# Side-chain swaps in an antibody Fv modelled against a DUF4258 protein

The target is a DUF4258 domain-containing protein from Hyphomicrobiales.

Target sequence: MRKPLHFTLHAEPVMSERQLQRAWIERPVYEPEWREADPSGPPKERRYRRLPECDGRIVRVICLETETAIRIITAFLDRKARMPQ

Starting Fv: VH: QVQLVQSGAEVKKPGSSVKVSCKASGGDSSIGLLSWVRQAPGQGLEWMGGIDALFGEINYAQKFQGRVTITADESTSTAYMELSSLRSEDTAVYYCARRPEYVMEFGELIVKGEIIWGQGTTVTVSS VL: QSALTQPASVSASPGQSITISCTGTSSDVGNLRYVSWYQQHPGKAPKLLIFDVSKRPSGVSHRFSGSKSGNTASLTISGLQAEDEADYYCSSYISDTTQVFGTGTKVTVL

Co-folded model of the target and the binder:
Amino acid sequence: MRKPLHFTLHAEPVMSERQLQRAWIERPVYEPEWREADPSGPPKERRYRRLPECDGRIVRVICLETETAIRIITAFLDRKARMPQ
Amino acid sequence: QVQLVQSGAEVKKPGSSVKVSCKASGGDSSIGLLSWVRQAPGQGLEWMGGIDALFGEINYAQKFQGRVTITADESTSTAYMELSSLRSEDTAVYYCARRPEYVMEFGELIVKGEIIWGQGTTVTVSS
Amino acid sequence: QSALTQPASVSASPGQSITISCTGTSSDVGNLRYVSWYQQHPGKAPKLLIFDVSKRPSGVSHRFSGSKSGNTASLTISGLQAEDEADYYCSSYISDTTQVFGTGTKVTVL
């Protein structure tokens, strides 16, 4: 059903350092409010979602999707993000 | 339960190529994240390169860049390492080794899979 | 690729404890949670003893333990036995597809 999420070796320490709960990653990845290409180039993309569970702040996840799986590269709270018009 | 089974020993002439296979069988037979490591007689372990079969990333040790090609075919659960322009100093035992992945399941980050090594493939390069 | 530095040999009598060091740059060992230790008897494939610095896979004796401090990882073998005589290698994953190995340590049981 949903593609499995695979984390890089770097992702777990980064999430701990930024105090990101793992549950905050799933929703932006599976139910993004908006997406855009990552500046580092395709096929990487950014997925964004405002989350009530983190005080309505916006989580950005940088990821790469294949036919069968999604790699989670990093994530953080993006204070400057705004939903595109 | 899961095993990595490598192809049999090979004797090669200088200047030729060798292609070693590594098949995952048993439980979780995915290739996933896999390294190729060699050991010349009386020497230590030497990393040659690695592949992320799921996401298509490949890296080679600088020493082997241009002579080594690593591929994987998840449909047959088989990885390959090909070393070209063989020299006598390429005589070694060649190993494949798979490592576990970090995967999110049911909202938890878990370690999936185990570190396993193939039995080794002896390649002898002589005239 | 730089190798991780290990002592060339270590020896002790049965029943004693030994520690094997594995030292690299901060990018190889100090920042990474993924140092592994392998045991290799002559003519055999390497066998995993320790992964993720200190975790022991099922079936590996509690006599083997791992730790790290700064840029140095350590393997400790307590209650040394004759069958522990082997070569030991540390290894570190720098990324999901890049790995480095230590120079190897020959353990001799006197």

The site includes target strand residues Leu5, His6, Phe7, Leu64 and Arg71, along with helical Leu9, Glu12, Arg22 and Glu26. Initially, CDR-H3 pairs backbone to backbone with Leu5 and Phe7, CDR-H2 covers the area around Arg71, and VL meets Leu9 and Glu12. Numbering is sequential along each chain.

All structures and effects of sequence changes described here are computed, not measured. Each step is compared with the baseline, the best design up to that point.

## 1. VH Y102N

VH Y102N leaves predicted affinity essentially unchanged and is not kept. This CDR-H3 position retains its backbone hydrogen bond with target Phe7, while trading packing on Leu9 for a hydrogen bond to Glu12. VH Glu101 also gains a salt bridge with target Arg71. The gains and loss may offset each other.

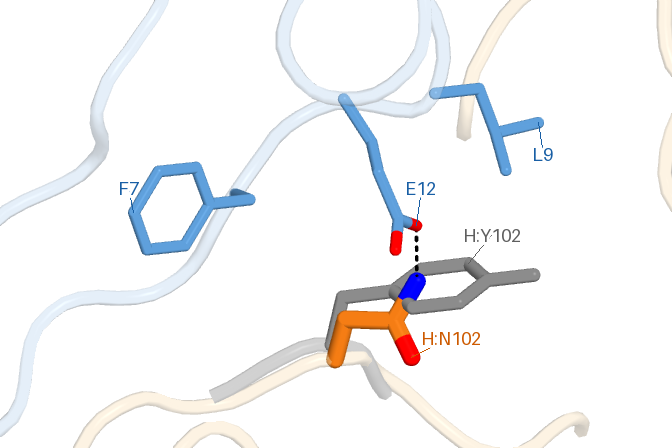
VH Y102N beside target Phe7, Leu9 and Glu12, with the old side chain gray, the new one orange and target residues blue. Throughout, dashed lines are the polar contacts of just the one model drawn; the description keeps to bonds found in a majority of the models.

## 2. VH L109F

With VH L109F, the design ranks about the same, so leucine stays. In CDR-H3, leucine lies against target Phe7, Glu12 and Arg22; phenylalanine reaches only Phe7 and Arg22. The larger ring appears tolerated but adds nothing.

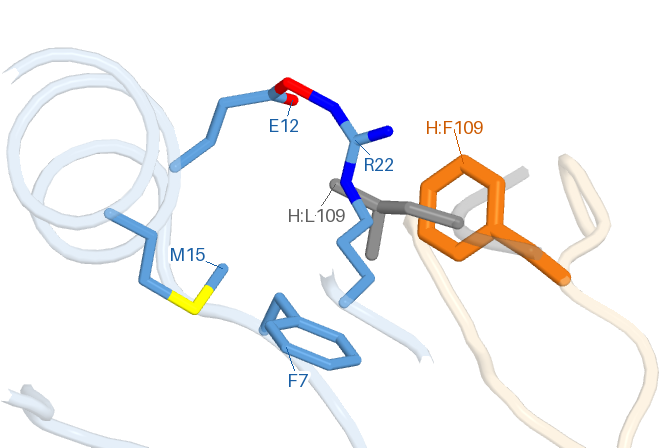
VH L109F with target Phe7, Glu12, Met15 and Arg22.

## 3. VH F55N

VH F55N is expected to hurt greatly and is discarded. The CDR-H2 phenylalanine nestles among target His6, Leu64, Thr66, Ala69, Ile70 and Arg71. Small, polar asparagine probably cannot cover this partly hydrophobic patch, and the complex can no longer be placed reliably.

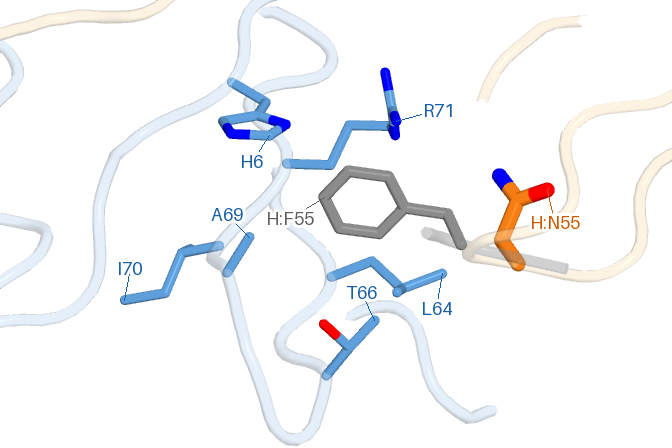
VH F55N with target His6, Leu64, Thr66, Ala69, Ile70 and Arg71.

## 4. VL S95D

VL S95D makes no appreciable difference to the prediction and is dropped. The CDR-L3 serine grazes target Leu9, and aspartate grazes Leu9 and His10. The position seems too peripheral for the added charge to matter.

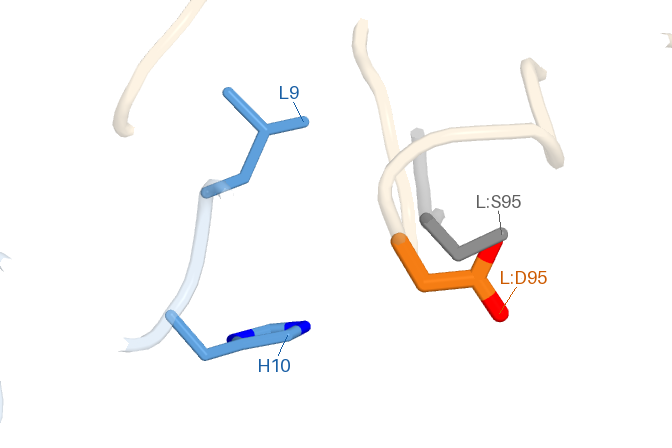
VL S95D with target Leu9 and His10.

## 5. VH F55L

VH F55L ranks worse, and phenylalanine is retained. The binding arrangement again becomes uncertain, so new contacts cannot be assigned. Leucine's smaller penalty than asparagine's suggests that hydrophobicity helps, but that the patch around target Leu64 also favors a broad, flat ring.

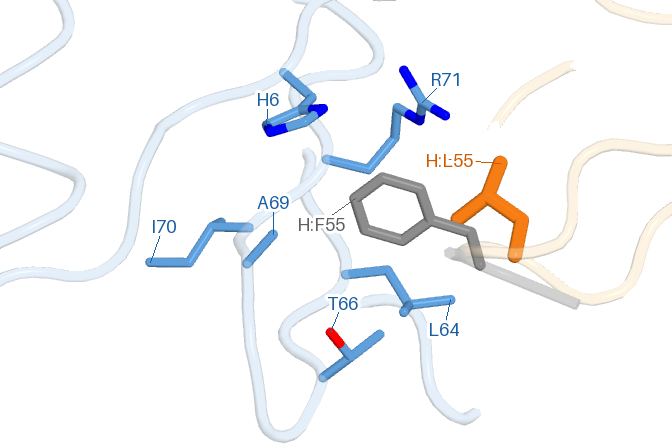
VH F55L with target His6, Leu64, Thr66, Ala69, Ile70 and Arg71.

## 6. VL Y34M

Predicted affinity increases with VL Y34M, which enters the baseline. The CDR-L1 tyrosine packs against target Leu9 and hydrogen-bonds to its backbone; methionine keeps only the packing. A flexible, nonpolar side chain may fit the leucine better, although the contacts alone do not explain the gain.

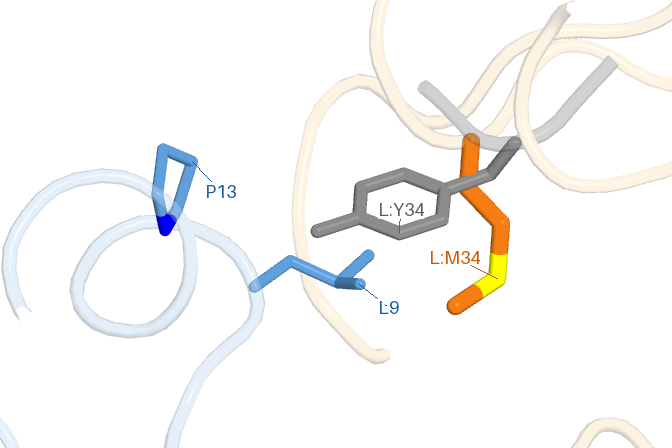
VL Y34M with target Leu9 and Pro13.

## 7. VH E105Y/F106P and VL D96E

VH E105Y/F106P with VL D96E comes out far ahead in the prediction and becomes the baseline. In CDR-H3, Tyr105 rests on target Pro4, where glutamate had no lasting contact, and Pro106 meets Arg2, whereas phenylalanine only brushed Glu26. VL Glu96 keeps the aspartate's contact with target Thr8 and hydrogen bond to the Leu9 backbone, but stops packing on Leu9.

Elsewhere, VH Arg99 and Glu101 form salt bridges with target Glu12 and Arg71, respectively, and VH Glu108 gains a backbone hydrogen bond with Arg22. VH Tyr102 leaves target Leu9, and VH Leu109 leaves Phe7. Ring-on-proline packing and a stiffer loop could both contribute, but no swap can be credited individually.

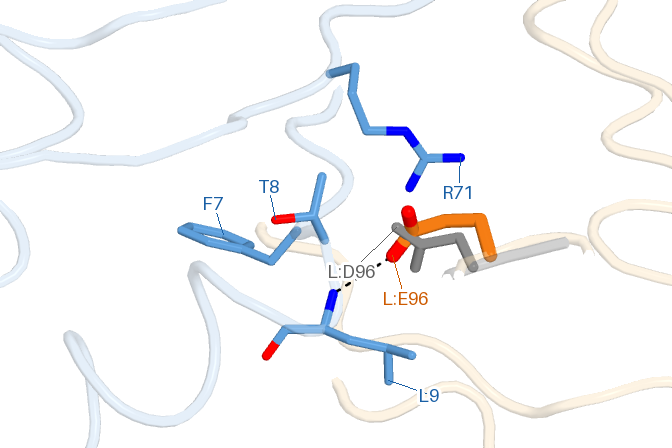
VL D96E with target Phe7, Thr8, Leu9 and Arg71.

## 8. VH F55L/R99S/L109F

VH F55L/R99S/L109F ranks far worse and is set aside. The Fv shifts, with Leu55 touching target Leu64, Arg71 and Ile73 but abandoning His6 and the Thr66–Ile70 stretch. Ser99 loses the arginine's Leu9 packing and Glu12 salt bridge, while position 109 still just skims Arg22. New contacts, including a salt bridge from VH Glu57 to target Lys44, apparently fail to compensate. Step 5 makes F55L a likely contributor.

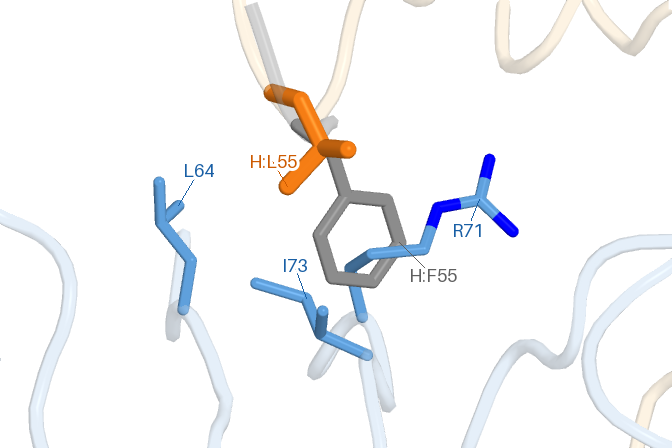
VH F55L with target Leu64, Arg71 and Ile73, with the old binder laid onto the new pose.

## 9. VH L54F/Y105H and VL Y93W

Predicted affinity decreases sharply with VH L54F/Y105H and VL Y93W, so none is kept. VH Phe54 packs on target His6, which leucine only grazed, and VL position 93 remains marginal to Leu9. VH His105 loses the tyrosine's hold on target Pro4, and VH Pro106 leaves Arg2. The salt bridges of VH Arg99 and Glu101 also disappear, although VH Glu57 picks up target Arg71. Loosening of CDR-H3 is plausible, but the responsible swap is unresolved.

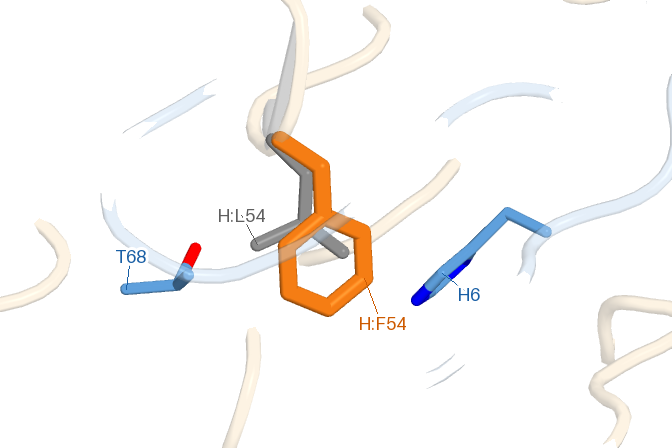
VH L54F with target His6 and Thr68.

## 10. VH E101P

VH E101P falls far behind in the prediction, and glutamate stays. Its carboxylate hydrogen-bonds to target His6 and pairs with Arg71, whereas proline merely packs on His6. VH Glu57 takes up Arg71, but VH Phe55 loses Ala69 and VH Arg99 loses Glu12. The cost may reflect both the missing acid and proline's constraint on CDR-H3.

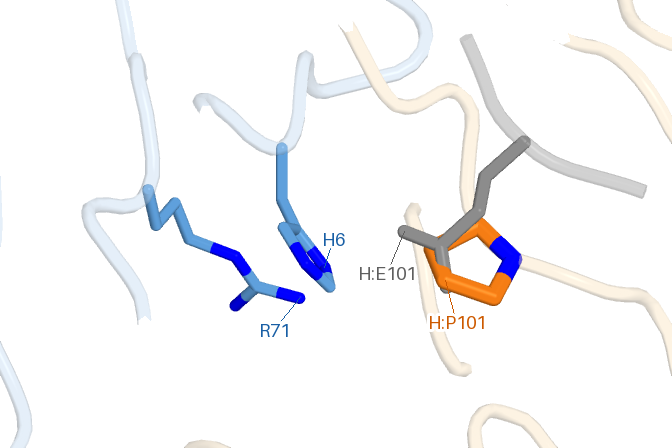
VH E101P with target His6 and Arg71.

## 11. VH D52L/L54T and VL Y93L

Combining VH D52L/L54T with VL Y93L is expected to hurt severely, and the baseline stands. No dependable model of the complex emerges. In the baseline, VH Asp52 forms a salt bridge with target Arg71, while the other two positions touch only lightly. Replacing that acid with a hydrocarbon is a reasonable suspect, though it is not tested alone.

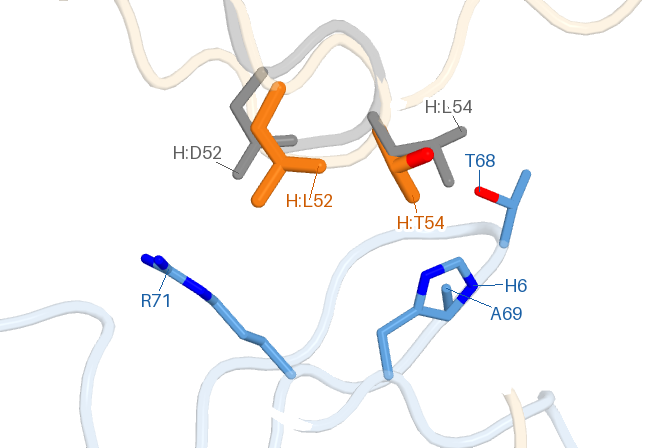
VH D52L/L54T with target His6, Thr68, Ala69 and Arg71.

## 12. VH F55L/Y102K/L109V

VH F55L/Y102K/L109V ranks much worse and is not carried forward. Leu55 keeps only target Leu64 and Arg71, and Val109 loses a faint contact with Arg22. Lys102 preserves the backbone pairing with Phe7 but gives up the tyrosine's packing on it. The lysine gains a salt bridge with Glu12 as VH Arg99 loses its own, and sits near the like-charged target Arg22. Repulsion may compound the known predicted cost of F55L.

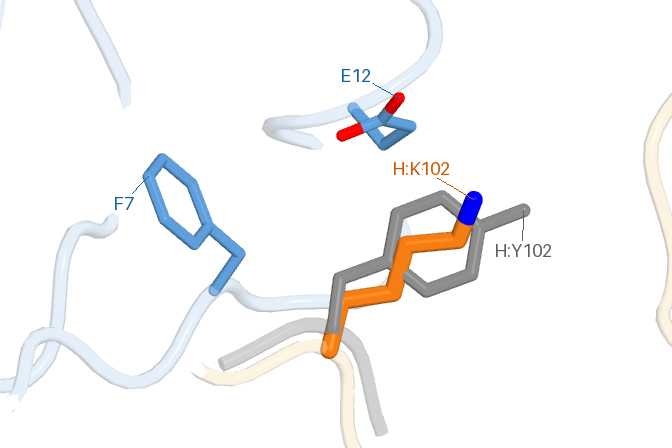
VH Y102K with target Phe7 and Glu12.

## 13. VH R99H/E108K and VL I94V

With VH R99H/E108K and VL I94V, predicted affinity decreases steeply, and the swaps are discarded. All three positions disengage: VH 99 from target Leu9 and Glu12, VH 108 from Arg22, and VL 94 from its slight contact with Leu9. VL Met34 also leaves Leu9. Uncovering this leucine may matter, as may the charge reversal near Arg22; the effects cannot be separated.

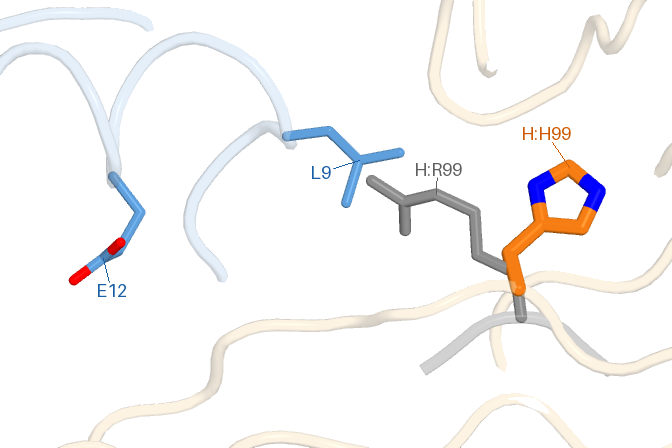
VH R99H with target Leu9 and Glu12.

## 14. VH Y102M

VH Y102M comes out ahead in the prediction and joins the baseline. Like tyrosine in the preceding baseline, methionine pairs with the target Phe7 backbone and packs on Phe7 and Glu12. VL Arg33 replaces VH Arg99 as Glu12's salt-bridge partner, while VH Pro106 loses Arg2 and VH Glu108 loses Arg22. A flexible, uncharged side chain may fit more comfortably, but the contacts offer no clear explanation.

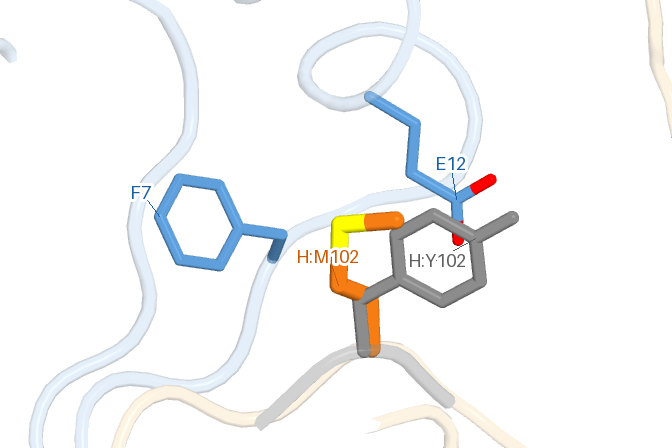
VH Y102M with target Phe7 and Glu12.

## 15. VH L33F

VH L33F is expected to hurt substantially, so leucine remains. Either side chain at this CDR-H1 position only skims target Arg71, yet VL Arg33 loses its salt bridge with target Glu12. The extra bulk might disturb neighboring loops; direct contacts do not account for the penalty.

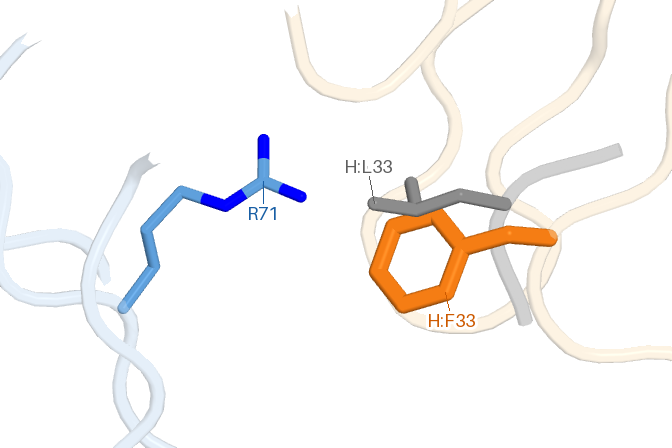
VH L33F with target Arg71.

## What the target favors

The best design comes from step 14 and carries VH Y102M/E105Y/F106P and VL Y34M/D96E. It ranks far better than the start, with a confidently predicted interface.

Final Fv: VH: QVQLVQSGAEVKKPGSSVKVSCKASGGDSSIGLLSWVRQAPGQGLEWMGGIDALFGEINYAQKFQGRVTITADESTSTAYMELSSLRSEDTAVYYCARRPEMVMYPGELIVKGEIIWGQGTTVTVSS VL: QSALTQPASVSASPGQSITISCTGTSSDVGNLRMVSWYQQHPGKAPKLLIFDVSKRPSGVSHRFSGSKSGNTASLTISGLQAEDEADYYCSSYISETTQVFGTGTKVTVL

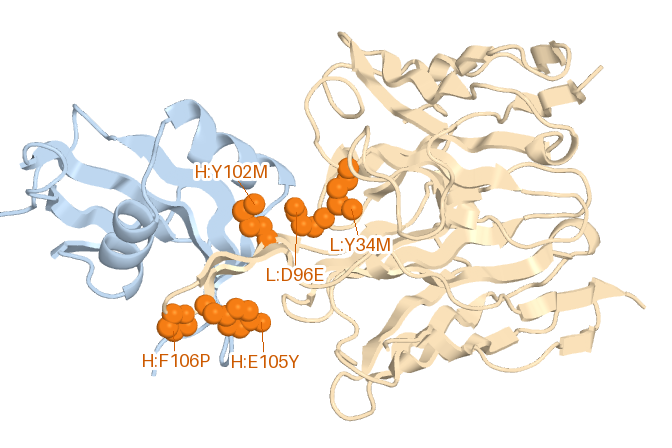
The final complex, with the target pale blue, the binder pale orange and side chains that differ from the start as orange spheres.

The predictions favor an aromatic ring at VH 55 over the target's Leu64 patch, with acids at VH 52 and 101 facing Arg71; of these acids, only Glu101 is tested alone. CDR-H3 pairs with the target strand through the backbones of VH 102 and 104. Methionine is preferred to tyrosine at VH 102, and likewise at VL 34 against target Leu9. VH Tyr105, VH Pro106 and VL Glu96 are favored as a group. Target Glu12 pairs with an arginine in every baseline, though the partner can change.

The predictions disfavor smaller or polar residues at VH 55, proline at VH 101 and phenylalanine at VH 33. Replacing VH Arg99 or placing lysine near target Arg22 also warrants caution, although that evidence comes only from combined swaps.